Engineer: The target is a TRAM domain-containing protein from Mycobacteriaceae: MRRIQIDLNRRNRAGQTPASYAGPAPQIGESVIAFEPEDGVCVDARVASVQPERCVVALDVDWDSLRDDSLDTAPSRTGKR

The starting design is a 78-residue minibinder: SIKRAIIRVRDRNNRIVIKIIIEKDENGDFHVRRRDYVRGRVYEKTIFKEPVVRFLIRRIRRRYGESGEYDVDVEIIQ

What does the site look like?

Analyst: On the target, it combines hydrophobic Leu8, Val41, Trp63 and Leu66 with acidic Glu36, Glu38, Asp39, Asp64 and Asp68, polar Asn9 and several basic residues, including Arg11 and Arg81. The starting design has no reliable placement on it. All structures and binding effects here are computational estimates that no experiment has tested.

Engineer: Each step is compared with the best design so far, the parent sequence. What does F55L do in the binder's helix?

Analyst: It is predicted to diminish binding. Neither phenylalanine nor leucine yields a dependable complex, so no contact explains the difference. Phe55 stays.

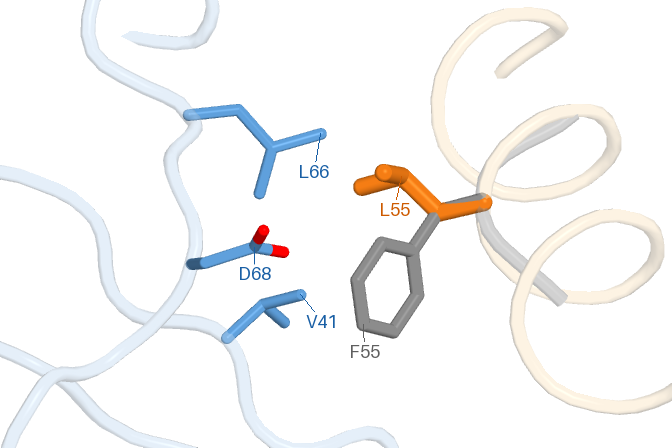
F55L near the target's Val41, Leu66 and Asp68, with the old binder laid onto the new pose; old side chains are gray, new ones orange and target residues blue. Here and below, any dashes link polar atoms that lie close in one sampled model; the text counts only contacts that most of the models share.

Engineer: What about Y43R and K45L in the fourth strand, with P51K and R61E in the helix?

Analyst: Affinity is expected to stay about the same. In this model, the binder's Arg43 pairs with the target's Glu36, Glu38 and Asp39, its Leu45 rests on the target's Asn9, and its Lys51 pairs with the target's Asp64. Its Glu61 makes no lasting contact. These interactions bring no net gain, and the set is dropped.

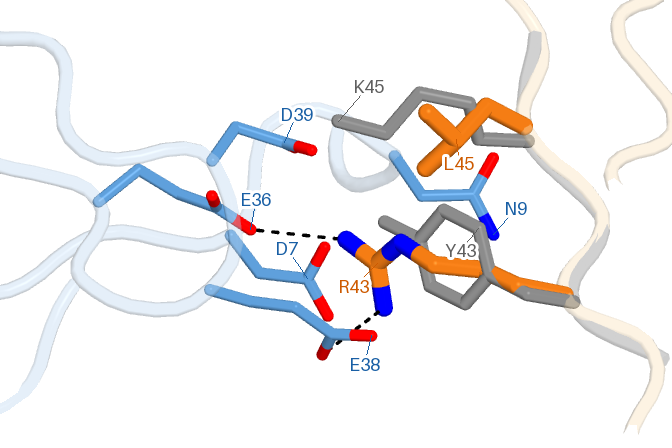
Y43R and K45L near the target's Asn9, Glu36, Glu38 and Asp39, with the old binder laid onto the new pose.

Engineer: And L56F, in the helix?

Analyst: This substitution is expected to enhance affinity greatly. Where the leucine version has no settled position, the binder's Phe56 lies against the target's Leu8, Asp39 and Val41. The broader ring probably covers this partly hydrophobic patch well enough to anchor the helix. This becomes the parent sequence.

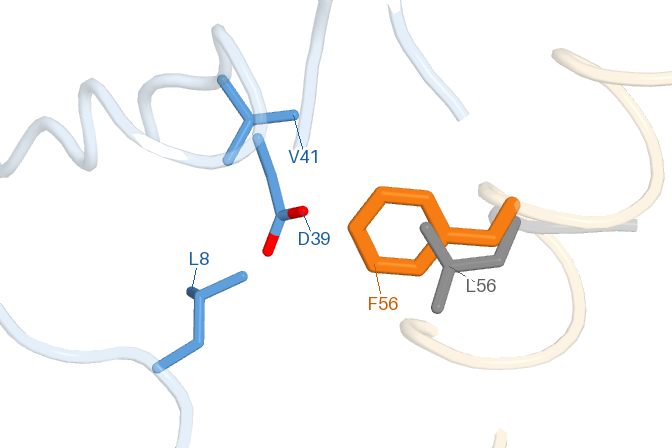
L56F beside the target's Leu8, Asp39 and Val41.

Engineer: How does R41D in the fourth strand fare with P51H, R59T and R63D in the helix?

Analyst: Predicted binding diminishes sharply, and the placement becomes unreliable. In the parent sequence, the binder's Arg59 and Arg63 both form salt bridges with the target's Asp68 and hydrogen bond to its backbone. The binder's Pro51 touches the target's Trp63, and its Arg41 grazes the target's Arg77. Losing both partners of that aspartate could be costly, but the four effects cannot be separated. None is kept.

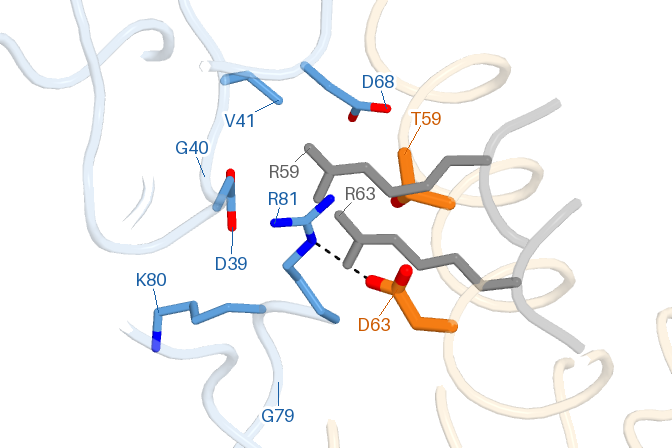
R59T and R63D near the target's Asp39, Gly40, Asp68 and Lys80.

Engineer: Suppose R59T is paired with V32Y, in the third strand.

Analyst: The pair is expected to reduce affinity severely, with no trustworthy pose, and is discarded. The binder's Val32 has no steady target contact to lose. Threonine at 59, however, is uncharged and probably too short to reach both the target's Asp68 and the backbone of its Asp39 and Gly40. That makes R59T the likelier cause, though the tyrosine could disturb the fold.

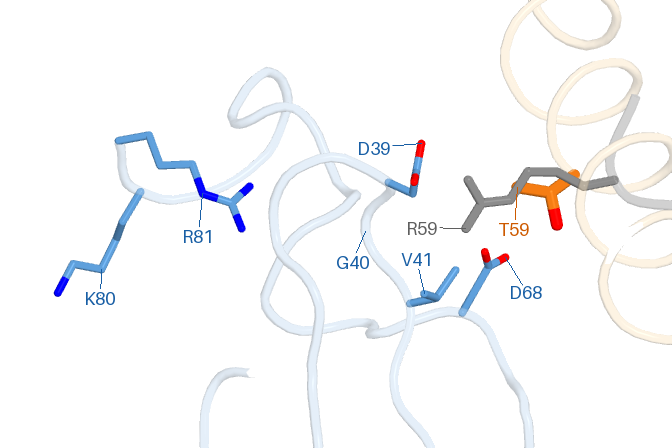
R59T near the target's Asp39, Gly40 and Asp68.

Engineer: What does K45L do alone?

Analyst: It is predicted to diminish binding greatly. The binder's Lys45 forms a salt bridge with the target's Asp39, despite lying near the target's positive Arg81. Leucine cannot make that pair, and the complex loses definition. In this background the attraction seems to outweigh the repulsion, and lysine stays.

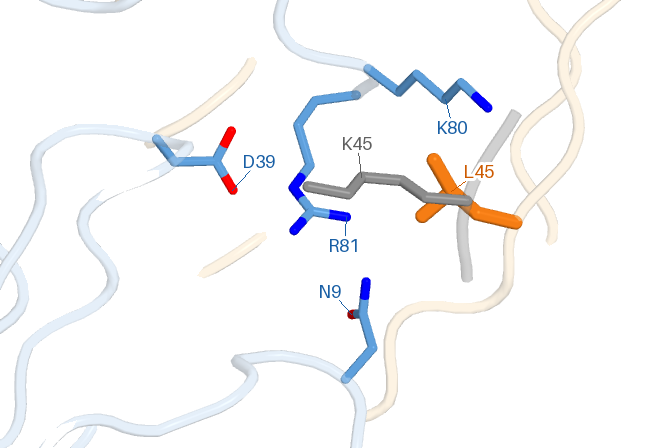
K45L near the target's Asn9, Asp39 and Arg81.

Engineer: Take K49M, in the loop before the helix, with V52L, I60L and Y64D in the helix itself.

Analyst: Together they are expected to reduce affinity. The binder's Met49 keeps contact with the target's Trp63 and adds its Arg11, but binder position 52 trades the target's Trp63 and Leu66 for its Leu8. Meanwhile the binder's Phe56 loses the target's Leu8 and Val41, perhaps displaced by the larger Leu52. Positions 60 and 64 touch little or nothing. A new backbone hydrogen bond from the binder's Phe48 to the target's Asn9 does not rescue the set, which is dropped.

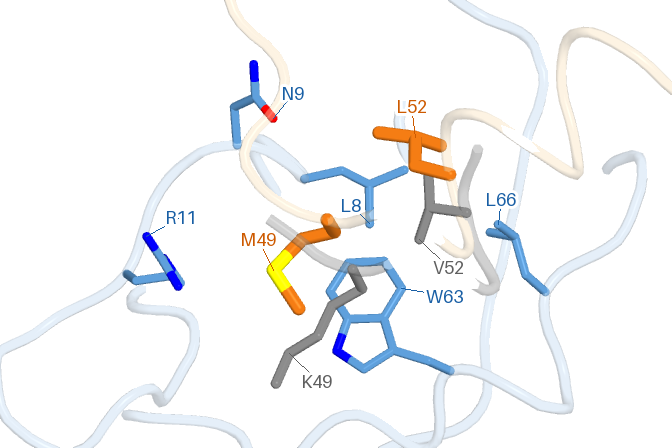
V52L and K49M near the target's Leu8, Arg11, Trp63 and Leu66.

Engineer: And Y64A by itself?

Analyst: Predicted binding is essentially unchanged. Neither side chain makes sustained contact with the target, and the small contact shifts elsewhere appear to balance out. The parent sequence keeps tyrosine.

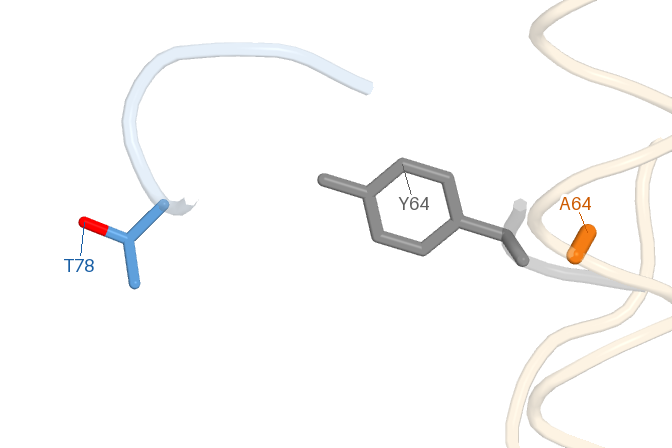
Y64A with the target's Thr78.

Engineer: What follows from D29H, in the third strand?

Analyst: Affinity is expected to be much reduced. The binder's Asp29 forms a salt bridge with the target's Arg11, whereas the mostly neutral histidine offers only a hydrogen bond. The binder's Arg63 also ends up near the target's like-charged Lys80. The negative charge at 29 appears important, and it stays.

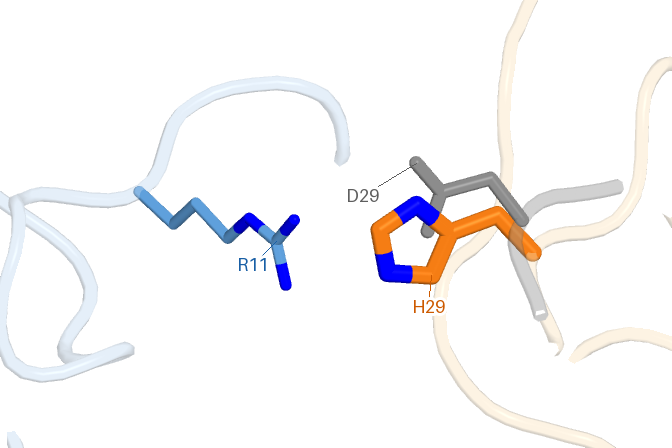
D29H beside the target's Arg11.

Engineer: How about K45Y in the fourth strand?

Analyst: It is predicted to diminish binding heavily, leaving no credible pose. Tyrosine can donate a hydrogen bond but, like leucine, lacks the charge that pairs with the target's Asp39. That shared loss probably explains both results, and the substitution is rejected.

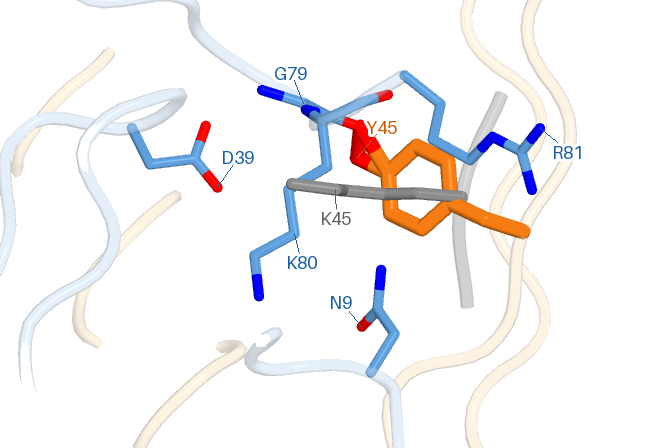
K45Y near the target's Asn9, Asp39 and Arg81.

Engineer: What if K45M, F48H, F55T and F56L come together, spanning strand, loop and helix?

Analyst: They are expected to reduce affinity drastically, and the placement is lost. Besides the lysine's salt bridge, three phenylalanines go: the binder's Phe48 from the target's Asn9 and Arg11, its Phe55 from the target's Val41, Leu66 and Arg67, and its Phe56 from the patch around the target's Leu8. Reversing L56F might alone account for this. None carries forward.

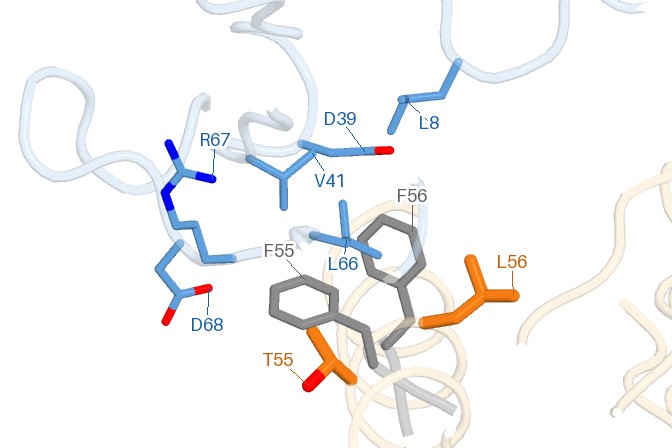
F55T and F56L near the target's Leu8, Val41, Leu66 and Arg67.

Engineer: Consider R34H in the third strand and R39V in a loop, with P51V and F56H in the helix.

Analyst: This combination is predicted to diminish binding. The binder's His56 keeps the target's Asp39 but loses its Leu8 and Val41, suggesting that a smaller, polar ring suits that patch poorly. The binder's Val51 meets the target's Trp63 as proline does, and position 39 stays clear. Binder position 34 exchanges a likely repulsion from the target's Arg81 for contact with its Lys80. No substitution is isolated, and all are dropped.

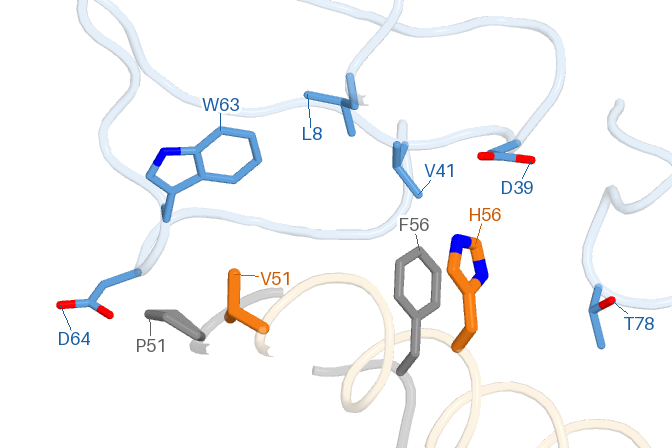
F56H and P51V near the target's Leu8, Asp39, Val41 and Trp63.

Engineer: And two helix substitutions, F56W and R59F?

Analyst: Expected affinity is greatly reduced, with no dependable pose. Tryptophan may be too bulky for the space by the target's Leu8 and Val41, while phenylalanine at 59 can form neither arginine's salt bridge nor its hydrogen bonds. Either could be responsible, so the parent sequence stands.

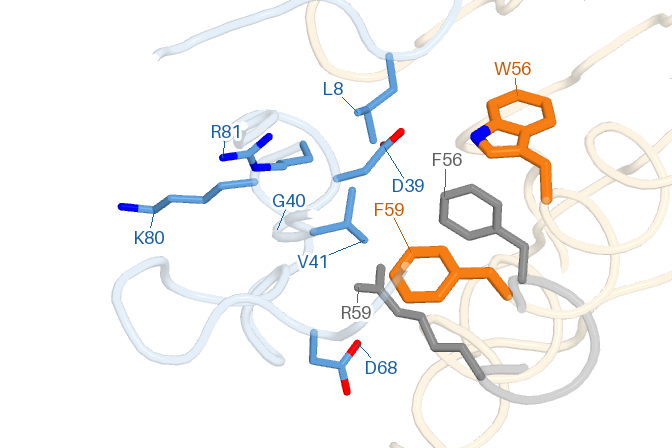
R59F and F56W near the target's Leu8, Asp39, Val41 and Asp68.

Engineer: What does R59A do alone?

Analyst: It is predicted to diminish binding steeply, and the pose is again uncertain. Alanine removes the links to the target's Asp68 and the backbone of its Asp39 and Gly40 without adding bulk. This isolates the binder's Arg59, whose long, charged side chain seems to tie two target segments together. It stays.

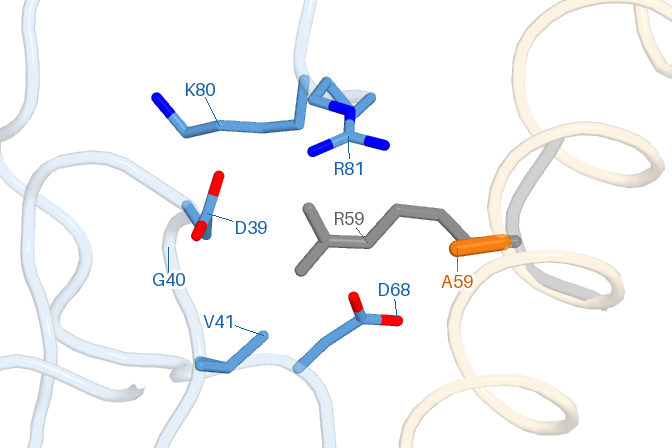
R59A near the target's Asp39, Gly40 and Asp68, with the variant laid onto the earlier design's pose.

Engineer: What about reversing a loop charge with K49E?

Analyst: That is expected to enhance affinity. Both side chains lie against the target's Trp63, and the binder's Phe48 gains contact with the target's Arg10. Less positive charge near the target's arginines might help, but no new salt bridge appears, so the contacts explain little. Glu49 joins the parent sequence.

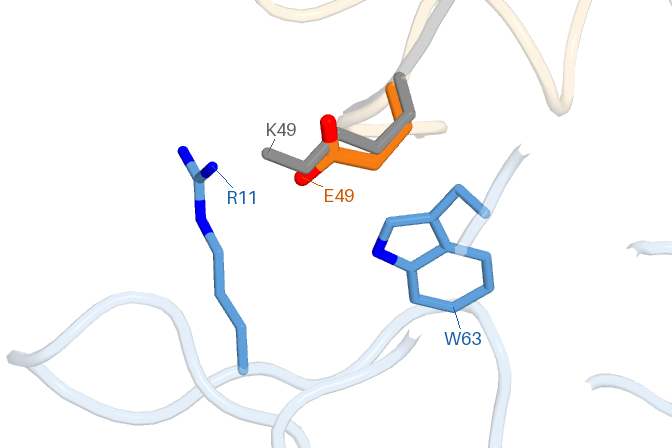
K49E near the target's Arg11 and Trp63.

Engineer: How does F55L fare in this background?

Analyst: Here it is predicted to diminish binding greatly. The binder's Phe55 spans the target's Val41, Leu66 and Arg67, while leucine meets the target's Asp39 and Val41 in a different overall pose. The ring's reach probably helps fix the helix's orientation, and it is retained.

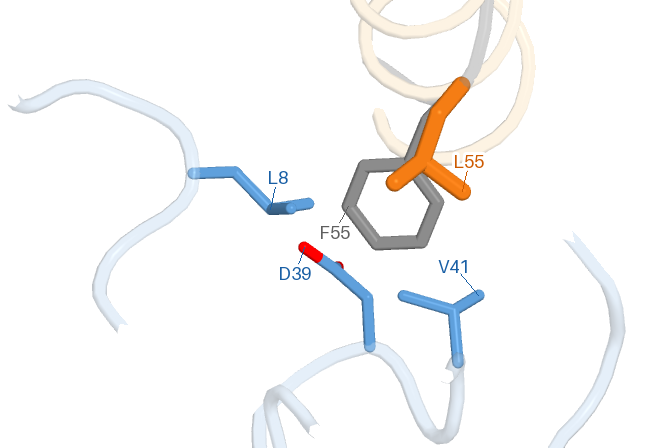
F55L near the target's Leu8, Asp39 and Val41, with the old binder laid onto the new pose.

Engineer: What about Y43R and K45L with I60T in the helix and E75N in the fifth strand?

Analyst: This step is predicted to boost binding, and all four carry forward. Binder position 43 gives up the target's Thr78 for salt bridges with its Glu36, Glu38 and Asp39. The binder's Leu45 only brushes the target, losing both lysine's salt bridge and its closeness to the target's Arg81. Positions 60 and 75 make no lasting contact, and the binder's Arg59 loses its hydrogen bond to the target's Gly40. Arg43 plausibly takes over the lysine's role, which would explain why K45L is tolerated in both sets containing Y43R, though neither is isolated here.

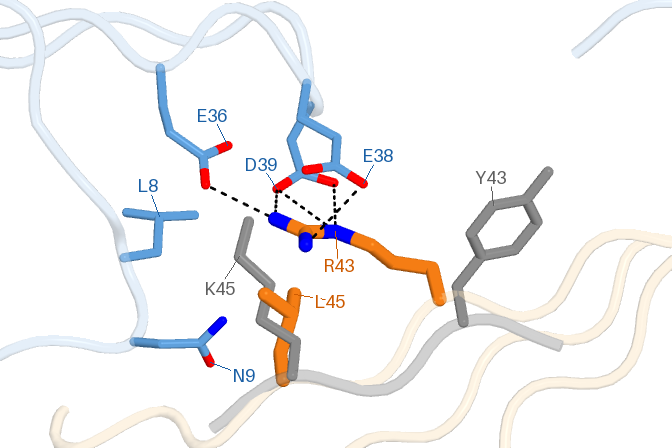
Y43R and K45L near the target's Asn9, Glu36, Glu38 and Asp39, with the old binder laid onto the new pose.

Engineer: And K24R, in the second strand?

Analyst: Little change in affinity is expected. The charge is preserved and neither side chain engages the target. Lysine stays.

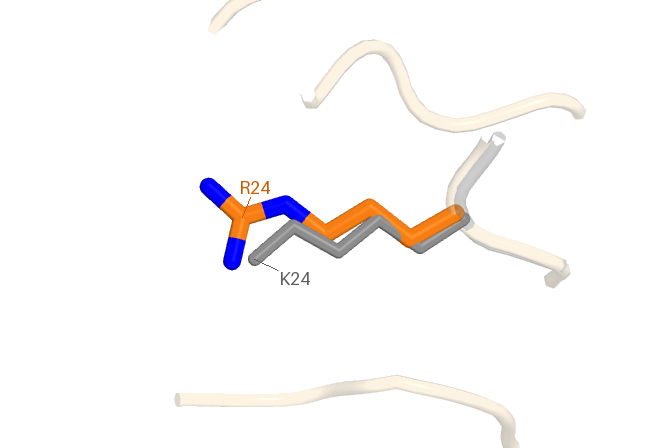
K24R, with no target residue close enough to be drawn.

Engineer: What happens with E49Y in the loop and R62N in the helix?

Analyst: The pair is expected to enhance affinity, and both are kept. The binder's Tyr49 lies against the target's Trp63 and Asp64 and hydrogen bonds to that aspartate. Binder position 62 gives up a salt bridge with the target's Asp68, which still has other partners. At the target's Asn9, the binder's Glu44 gains a backbone hydrogen bond while its Phe48 loses contact, and the binder's Leu45 settles on the target's Leu8. Tyrosine is the likelier contributor, although the two effects are not separated.

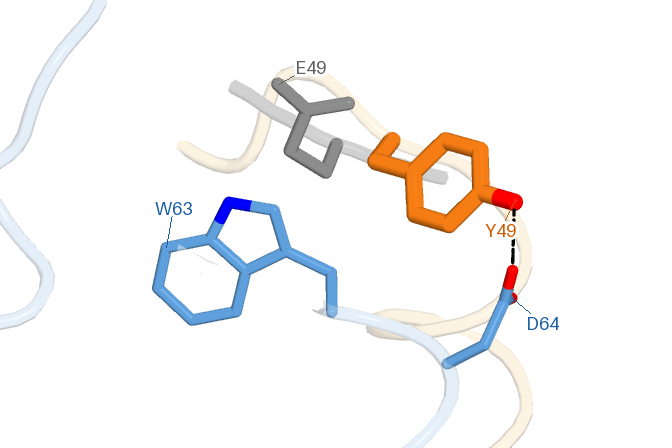
E49Y beside the target's Trp63 and Asp64.

Engineer: Which design comes out best overall?

Analyst: The one carrying Y43R, K45L, K49Y, L56F, I60T, R62N and E75N relative to the start. It has a confidently modeled interface and is predicted to bind far better.

Its sequence is: SIKRAIIRVRDRNNRIVIKIIIEKDENGDFHVRRRDYVRGRVRELTIFYEPVVRFFIRRTRNRYGESGEYDVDVNIIQ

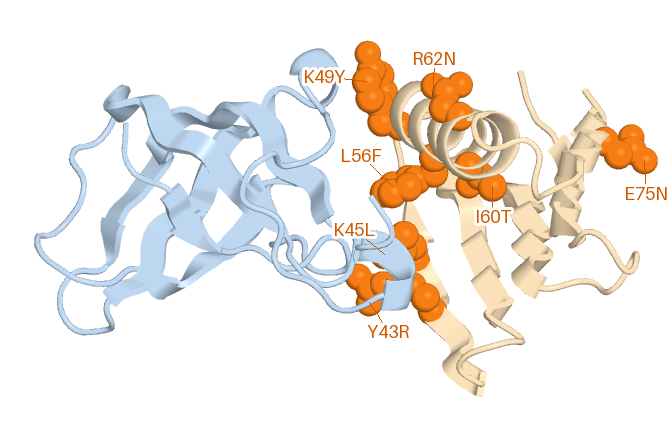
The whole final complex, with the target pale blue, the binder pale orange and side chains that differ from the start as orange spheres.

Engineer: So what does this target want from a binder?

Analyst: The predictions favor a hydrophobic center with matched charges around it. On the binder, Phe56 and Phe55 cover the target's Leu8, Val41 and Leu66, while Phe48, Tyr49 and Val52 gather around the target's Trp63. The binder's Glu44 and Thr46 add backbone hydrogen bonds to the target's Asn9.

For charge, they favor arginine at binder position 59, supported by Arg63, to hold the target's Asp68, and aspartate at 29 to meet the target's Arg11. The target's Asp39 appears to need a positive partner from the fourth strand, either Lys45 or Arg43, with the latter also reaching the target's Glu36.

They argue against leucine at binder positions 55 or 56, removing the charge at 29 or 59, and replacing Lys45 without another partner for that aspartate. Histidine or tryptophan at 56 and leucine at 52 also look unfavorable, though these appear only alongside other substitutions.